Biochemist: The landmark of this target, a lipoyl-binding domain-containing protein from the PVC group, is the lysine in its Asp-Lys-Ala turn, where such domains typically carry their cofactor. The binder is a 124-residue nanobody, numbered sequentially rather than by an antibody scheme.

The target sequence: MAEILKVPKISETISEVTITSLLVKQDDSVSQGQIVAEFETDKANFDFESPWAGKILKVFAKAGQTLKVGESLAIVGENGEDISNLVQ

The starting nanobody: QVQLQESGGGLVQAGDSLRLSCAASGRTFSIKTMGWFRQAPGKEREFVAGIVLEYSLKHYADFVKGRFTISRDNVKNTVYLQMNSLKPEDTAVYYCAAAEEYIDITEEELYDYWGQGTQVTVSS

Here is the predicted structure of the unmutated complex.
Amino acid sequence: MAEILKVPKISETISEVTITSLLVKQDDSVSQGQIVAEFETDKANFDFESPWAGKILKVFAKAGQTLKVGESLAIVGENGEDISNLVQ
Amino acid sequence: QVQLQESGGGLVQAGDSLRLSCAASGRTFSIKTMGWFRQAPGKEREFVAGIVLEYSLKHYADFVKGRFTISRDNVKNTVYLQMNSLKPEDTAVYYCAAAEEYIDITEEELYDYWGQGTQVTVSS
Repeated sequence: MAEILKVPKISETISEVTITSLLVKQDDSVSQGQIVAEFETDKANFDFESPWAGKILKVFAKAGQTLKVGESLAIVGENGEDISNLVQ
Repeated sequence: QVQLQESGGGLVQAGDSLRLSCAASGRTFSIKTMGWFRQAPGKEREFVAGIVLEYSLKHYADFVKGRFTISRDNVKNTVYLQMNSLKPEDTAVYYCAAAEEYIDITEEELYDYWGQGTQVTVSS
């Protein structure tokens, strides 16, 4: 089943991140624990790992973009999985 | 009531690798953040690497990025520091630290629990 990768909670004082590197593109295969993005905050930079193995079905985020905690980065799922209801 | 135990330190040659372990015991269910710090003789303790456990978000000090990797065991309450390409400048006592909250990961003052440290010595 497809899952949305979202910006996670980092600390009580950080509500947004800037994506300094986006290391995956649509149709890439990813392993659980694979680094998929690097985040910059006003306190520190973080490597973000995919919690799931699968295929990158859609990428919402771009390098240089600032996102709030909870906003979507990408969709990970099975090859050929229909995600039309997730891309709204 | 959390206890941290570091292990894996020792004497190695420049270019060698070591893996440090930090085992957490006690009331570990509330731990959100863990980090590694080090202190060389005559120097202030400095941040090395840290992890926000729930999401495996990792941060590294600039001087170790590309050489050191922090990781966790999903089953055990254990965090590791894999140290590759060691240099004499890495000689220090390495400390594990833990916090019950989502903290600014590099700020040692915000960590609630500390281990006793493990010595790493890198000879040239």

Structural biologist: Every structure and every effect on binding here comes from prediction, not from laboratory measurement. The starting design, our first incumbent, has no reliable placement on the target.

Biochemist: Is the variant with Y102E and D104E predicted to be a better binder than the incumbent?

Structural biologist: No, a poorer one. In CDR3, an aromatic ring gives way to a carboxylate and an existing acid gets longer. Neither design docks convincingly, so contacts cannot explain the drop.

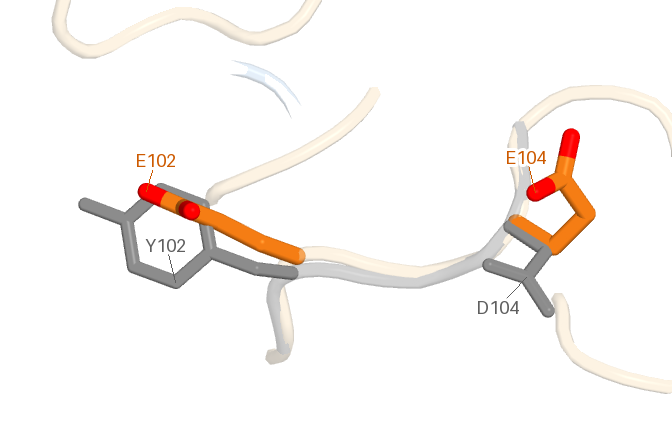
Y102E and D104E with the old binder laid onto the new pose, old side chains gray and new ones orange; target residues, blue in these close-ups, are too distant to be drawn. The close-ups each come from a single predicted structure, whose polar contacts are dashed; the text counts only contacts that most of the models share.

Biochemist: Does K58E weaken binding in the model?

Structural biologist: Yes, it does. The edit reverses a charge in CDR2, but the placement remains uncertain, so I cannot point to a lost partner.

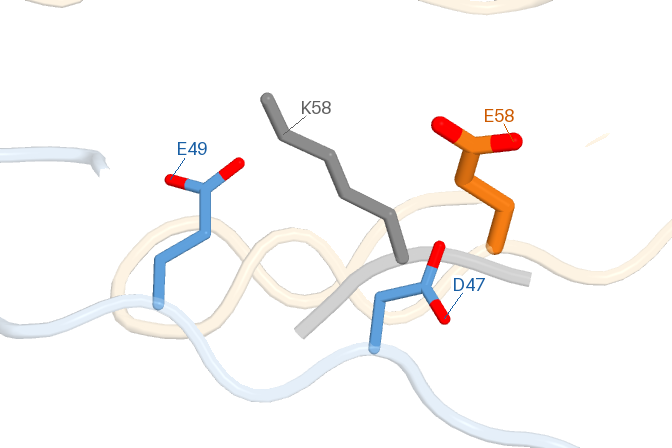
K58E, shown with the target's Asp47 and Glu49.

Biochemist: Is predicted binding diminished in the variant with Y102E and I103L?

Structural biologist: Yes, diminished, again without a trustworthy pose. Both losing CDR3 pairs contain Y102E, which casts suspicion on it, but it never appears alone.

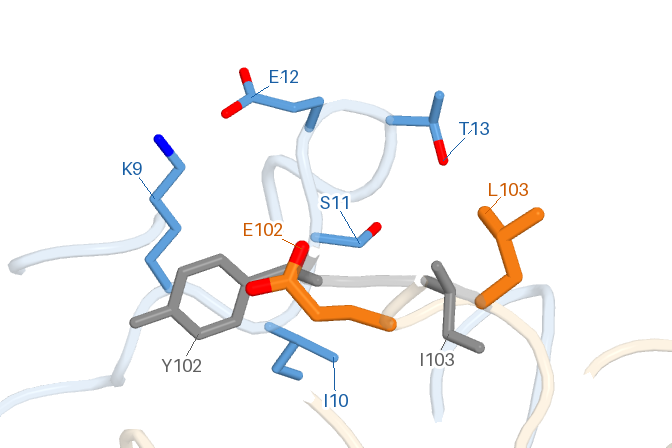
Y102E and I103L, shown with the target's Lys9 through Thr13.

Biochemist: Hypothetically, would D104F make the nanobody worse at binding or better?

Structural biologist: Worse, by prediction. A large hydrophobic ring replaces a small acid in CDR3, and no dependable interface emerges to tell us why that hurts.

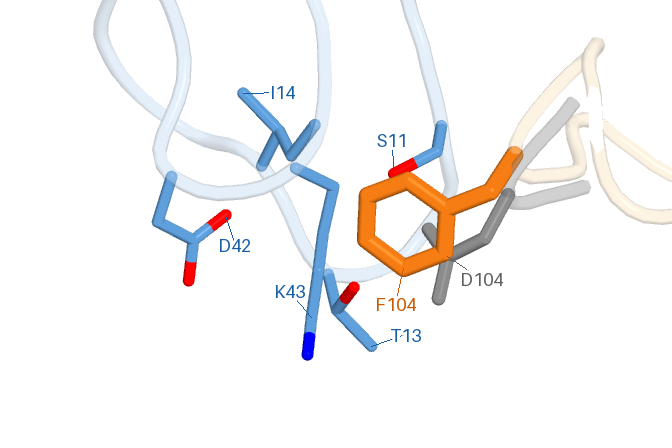
D104F, shown with the target's Ser11, Thr13, Ile14, Asp42 and Lys43.

Biochemist: Does the combination of V52I and H59T weaken or strengthen computed binding?

Structural biologist: It strengthens it, and this variant becomes the incumbent. There is now a credible pose. In CDR2, Ile52 rests against the target's Ile10, while Thr59 hydrogen-bonds to the backbone of the target's Asn45 and touches Phe46. Isoleucine offers a little more nonpolar reach than valine, and threonine combines a hydroxyl with a methyl, which suits an exposed backbone beside an aromatic ring. The edits arrive together, so neither can claim the gain alone.

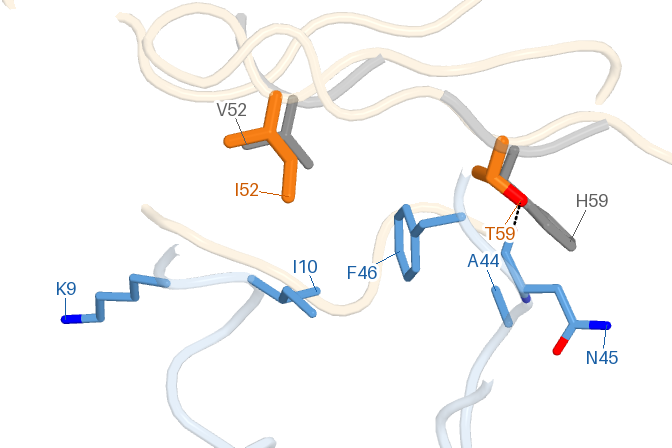
V52I and H59T, shown with the target's Ile10, Asn45 and Phe46.

Biochemist: Is L57V expected to increase affinity?

Structural biologist: No real change is expected, so the incumbent stays. Leu57 of CDR2 sits in a hydrophobic patch formed by the target's Pro8, Ile10, Phe39, Phe46 and Phe48. The shorter valine no longer reaches Ile10 or Phe39, but the binder's Ser56 gains a backbone-to-backbone hydrogen bond with the target's Glu49. That may offset the lost packing.

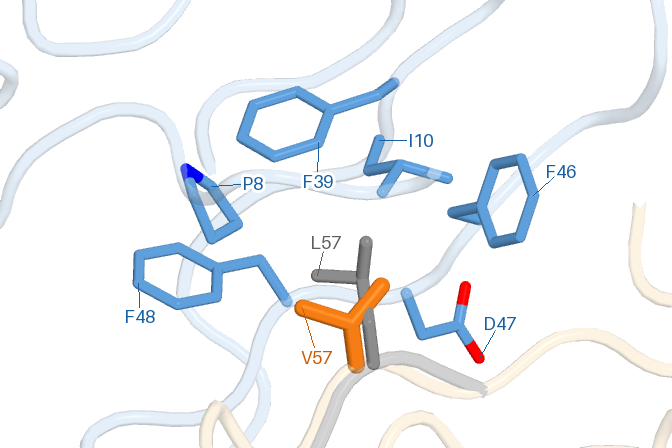
L57V, shown with the target's Pro8, Ile10, Phe39, Phe46 and Phe48.

Biochemist: Does the D104T variant come out as a better binder than the incumbent?

Structural biologist: No, it is predicted to be poorer. The binder's Asp104 hydrogen-bonds to the target's Ser11 and Thr13 and forms a salt bridge with Lys43, the landmark lysine. With threonine, the pose becomes unreliable. A hydroxyl can hydrogen-bond but supplies no negative charge, so the carboxylate probably matters here. That would also fit the earlier loss with phenylalanine.

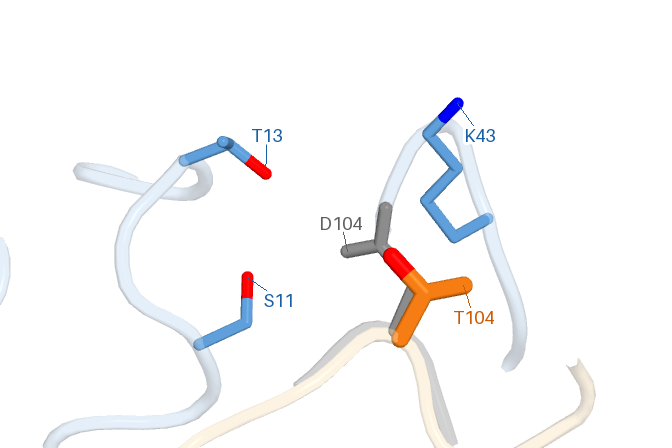
D104T, shown with the target's Ser11, Thr13 and Lys43.

Biochemist: Does I52P weaken modelled binding?

Structural biologist: Yes. The binder's Ile52 lies against the target's Ile10, whereas the proline variant has no convincing placement. Proline restricts the backbone and lacks an amide hydrogen, so it may distort CDR2 as well as removing the branched side chain.

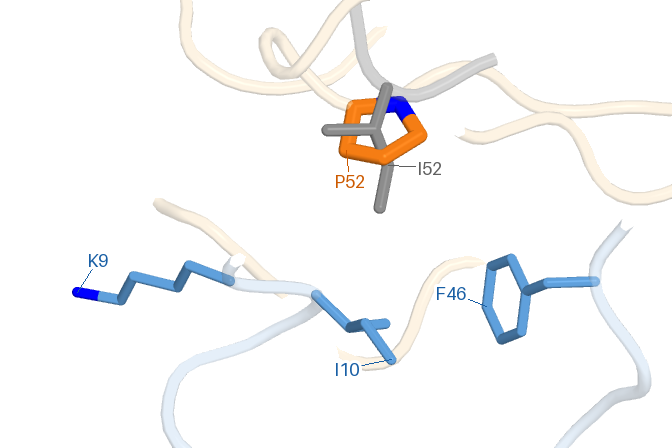
I52P, shown with the target's Lys9, Ile10 and Phe46.

Biochemist: Is binding to the target diminished in the T59V variant?

Structural biologist: Yes, the prediction has it diminished. Valine is nearly threonine's shape, with a methyl in place of the hydroxyl. It keeps the contact with the target's Phe46 and adds Ala44, but cannot make the hydrogen bond to the Asn45 backbone. I infer that this bond is worth more than the extra nonpolar contact.

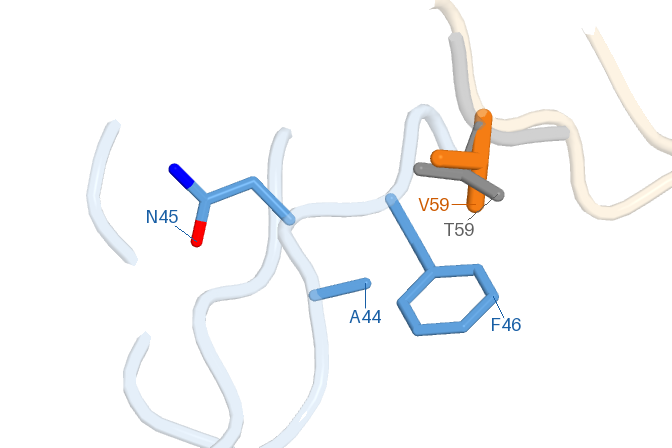
T59V, shown with the target's Ala44, Asn45 and Phe46.

Biochemist: Would L57Y make this binder worse or better?

Structural biologist: Much worse, according to the model. Leucine nestles among the target's Pro8, Ile10 and the phenylalanines, but with tyrosine the binder has no dependable pose. Since the smaller valine is tolerated, the patch probably lacks room for a rigid ring tipped with a polar hydroxyl.

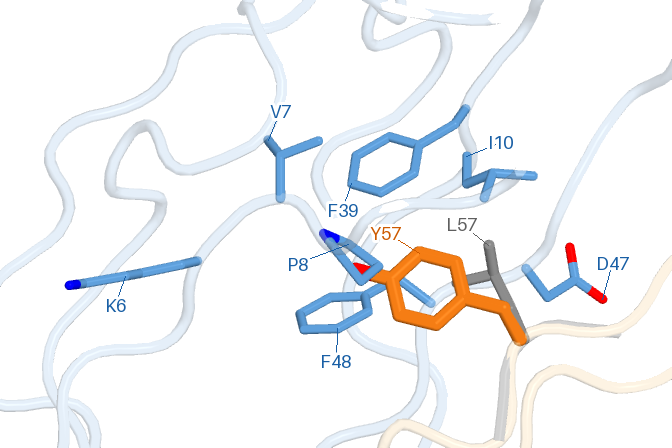
L57Y, shown with the target's Pro8, Ile10, Phe39 and Phe48.

Biochemist: Do K58R and D104S together weaken or strengthen binding?

Structural biologist: They weaken predicted binding greatly. The binder's Lys58 pairs its backbone with the target's Asp47 and forms a salt bridge with Glu49, while Asp104 engages Ser11, Thr13 and Lys43. The variant cannot be placed with confidence. Arginine keeps its charge and serine does not, so D104S is the natural suspect after D104T, but the two effects cannot be separated.

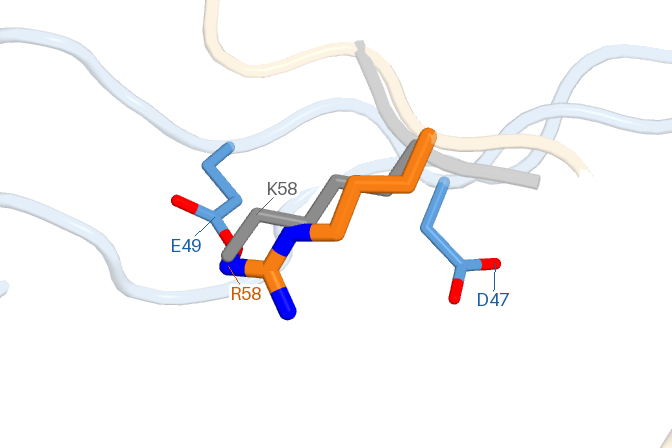
K58R, shown with the target's Asp47 and Glu49.

Biochemist: Is Y55S expected to increase affinity for the target?

Structural biologist: Yes, a large increase is expected, and this variant is the new incumbent. Tyr55 of CDR2 leans on the target's Pro8 and Lys9. Serine keeps the Pro8 contact and hydrogen-bonds to the Lys9 backbone. Its neighbours adjust too: the binder's Ile52 now reaches the target's Phe46, and the binder's Ser56 meets Phe48 and exchanges its earlier hydrogen bond with Glu49 for one between the two backbones. Replacing the ring with a small hydroxyl group seems to let the whole loop seat more closely.

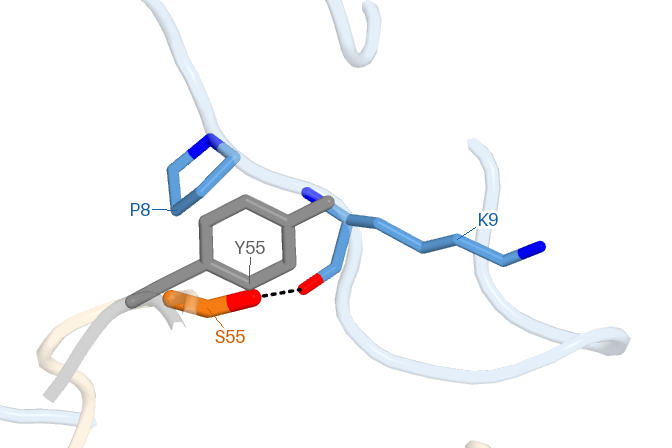
Y55S, shown with the target's Pro8 and Lys9.

Biochemist: Is the S56H variant a better binder than the incumbent?

Structural biologist: Yes, it is predicted to be better, and it takes over. Histidine preserves this CDR2 position's contacts with the target's Phe48 and Glu49, including the backbone hydrogen bond, and extends to Pro51. The imidazole ring plausibly helps by covering surface that serine is too short to reach.

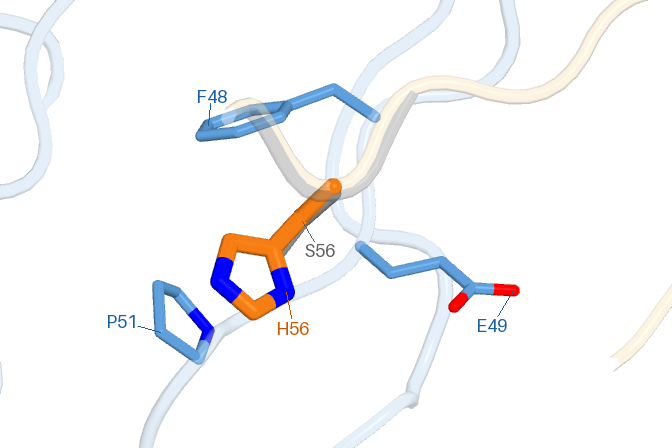
S56H, shown with the target's Phe48, Glu49 and Pro51.

Biochemist: Does pairing T59S with I105R weaken binding?

Structural biologist: Yes, sharply in the prediction. The binder's Thr59 and its CDR3 residue Ile105 both touch the target's Phe46, and Thr59 also bonds to the Asn45 backbone. The variant has no reliable pose. Serine drops a methyl and arginine brings a charge to a nonpolar contact, so either could spoil the packing around Phe46.

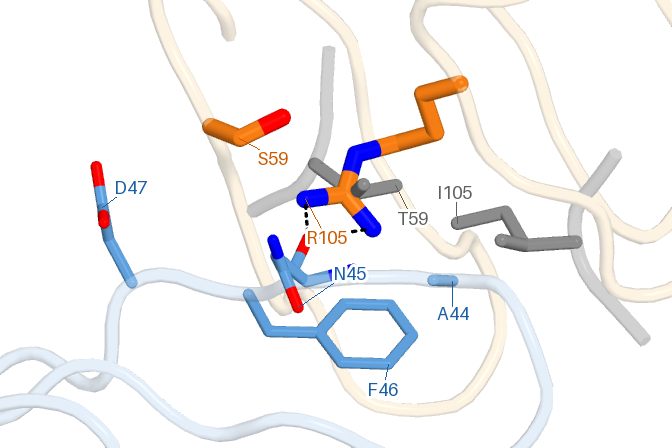
T59S and I105R, shown with the target's Ala44, Asn45, Phe46 and Asp47.

Biochemist: Is computed binding diminished in the I105W variant?

Structural biologist: Yes, greatly diminished. The binder's Ile105 touches only the target's Phe46, while tryptophan also reaches Ile10, Ile14, Lys43 and Ala44. Those added contacts do not explain the loss. The indole may crowd the site, and touching more of the target need not mean fitting it better.

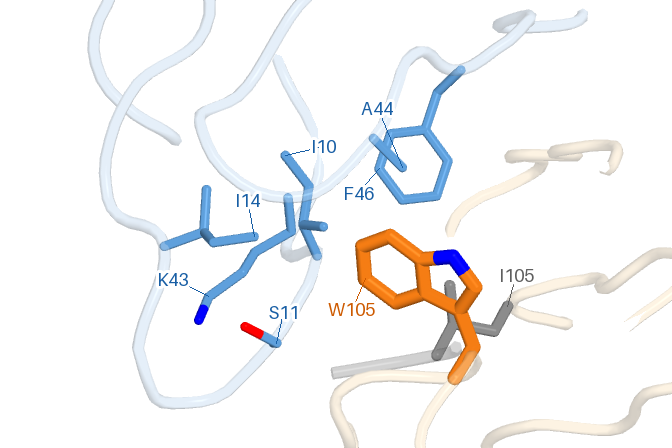
I105W, shown with the target's Ile10, Ile14, Lys43, Ala44 and Phe46.

Biochemist: Hypothetically, would L57M leave the binder worse or better?

Structural biologist: Far worse, as modelled. Methionine meets the same hydrophobic target residues as leucine, and the binder's Thr59 even gains a contact with Ala44. However, the binder's Ser55 loses its bond to the target's Lys9 backbone, and the binder's His56 loses both its Phe48 contact and its backbone bond with Glu49. The longer, unbranched side chain may fill the patch in a way that pushes its neighbours out of position.

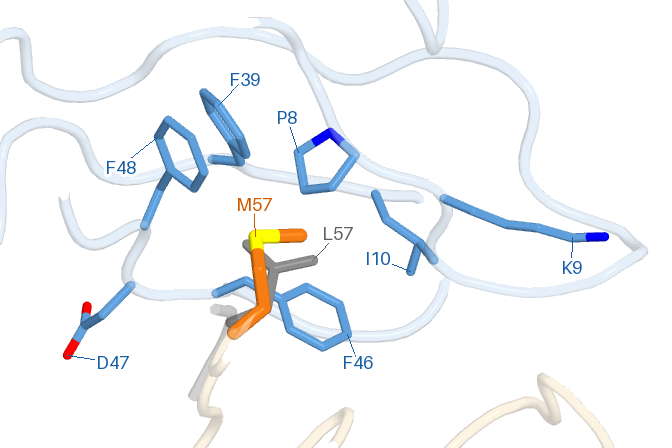
L57M, shown with the target's Pro8, Lys9, Ile10, Phe39, Phe46 and Phe48.

Biochemist: Does E101Q weaken or strengthen binding to the target?

Structural biologist: Neither; predicted binding holds about steady, and the incumbent remains. Glu101 of CDR3 lies near the target's Glu12, an apparently unfavorable pairing of like charges. Glutamine removes that pairing but makes no consistent contact of its own. The repulsion may be mild, perhaps because water screens it.

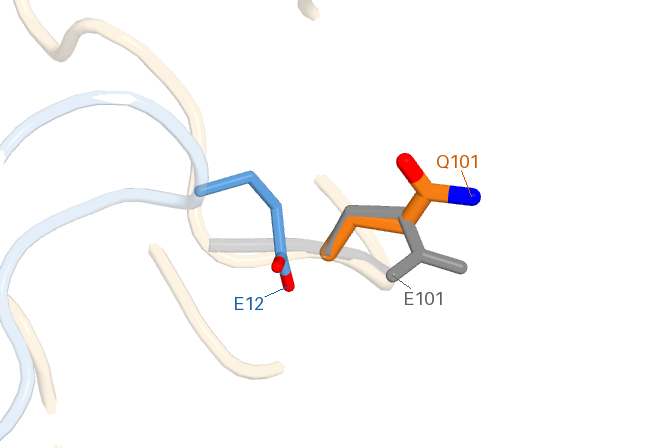
E101Q, shown with the target's Glu12.

Biochemist: Is S55D expected to increase affinity?

Structural biologist: No, a large decrease is expected. Aspartate still touches the target's Pro8 but loses serine's hydrogen bond to the Lys9 backbone, and it forms no salt bridge with that lysine. A carboxylate cannot normally donate a hydrogen bond and is costly to pull out of water. Both aspartate and tyrosine lack serine's backbone bond, which suggests that this spot suits a short hydroxyl side chain.

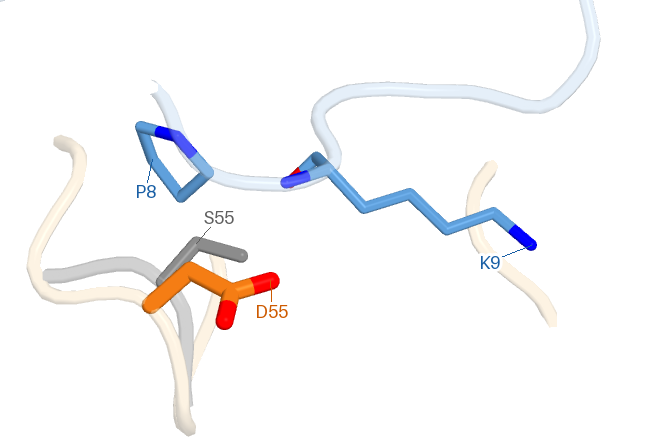
S55D, shown with the target's Pro8 and Lys9.

Biochemist: Which design is best overall?

Structural biologist: The one carrying V52I, Y55S, S56H and H59T, all in CDR2. It has a confidently modelled interface and is predicted to bind far better than the starting nanobody.

Its sequence: QVQLQESGGGLVQAGDSLRLSCAASGRTFSIKTMGWFRQAPGKEREFVAGIILESHLKTYADFVKGRFTISRDNVKNTVYLQMNSLKPEDTAVYYCAAAEEYIDITEEELYDYWGQGTQVTVSS

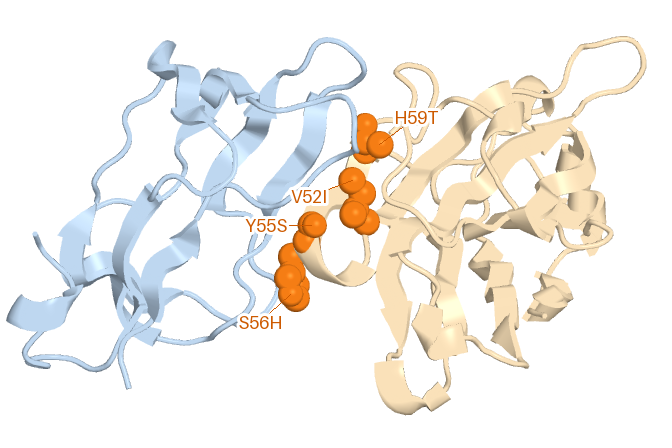
The final complex, with the target pale blue, the binder pale orange and the side chains that differ from the start as orange spheres.

Biochemist: What does this target want from a binder?

Structural biologist: The predictions favor a CDR2 that pairs with the target's strand from Asn45 to Glu49 while covering the adjacent hydrophobic patch. On the binder, that means a branched aliphatic residue at 57, leucine or perhaps valine, with isoleucine at 52 and 105 against the target's Phe46. Short hydroxyl side chains suit the exposed target backbone: serine at 55 for Lys9 and threonine at 59 for Asn45. Histidine at 56 extends the contact to Pro51, and lysine at 58 complements Glu49.

In CDR3, the predictions favor aspartate at 104, facing the target's Ser11, Thr13 and Lys43. The binder's Tyr102 lies along the target's Lys9 to Ser11 and pairs its backbone with Glu12, though no variant isolates its contribution. Position 101 takes glutamate or glutamine about equally well.

The predictions disfavor proline at 52, tyrosine or aspartate at 55, tyrosine or methionine at 57, tryptophan at 105, and removing the hydroxyl at 59 or the charge at 104. Above all, they favor side chains sized to fit without disturbing the hydrogen bonds to the target's backbone.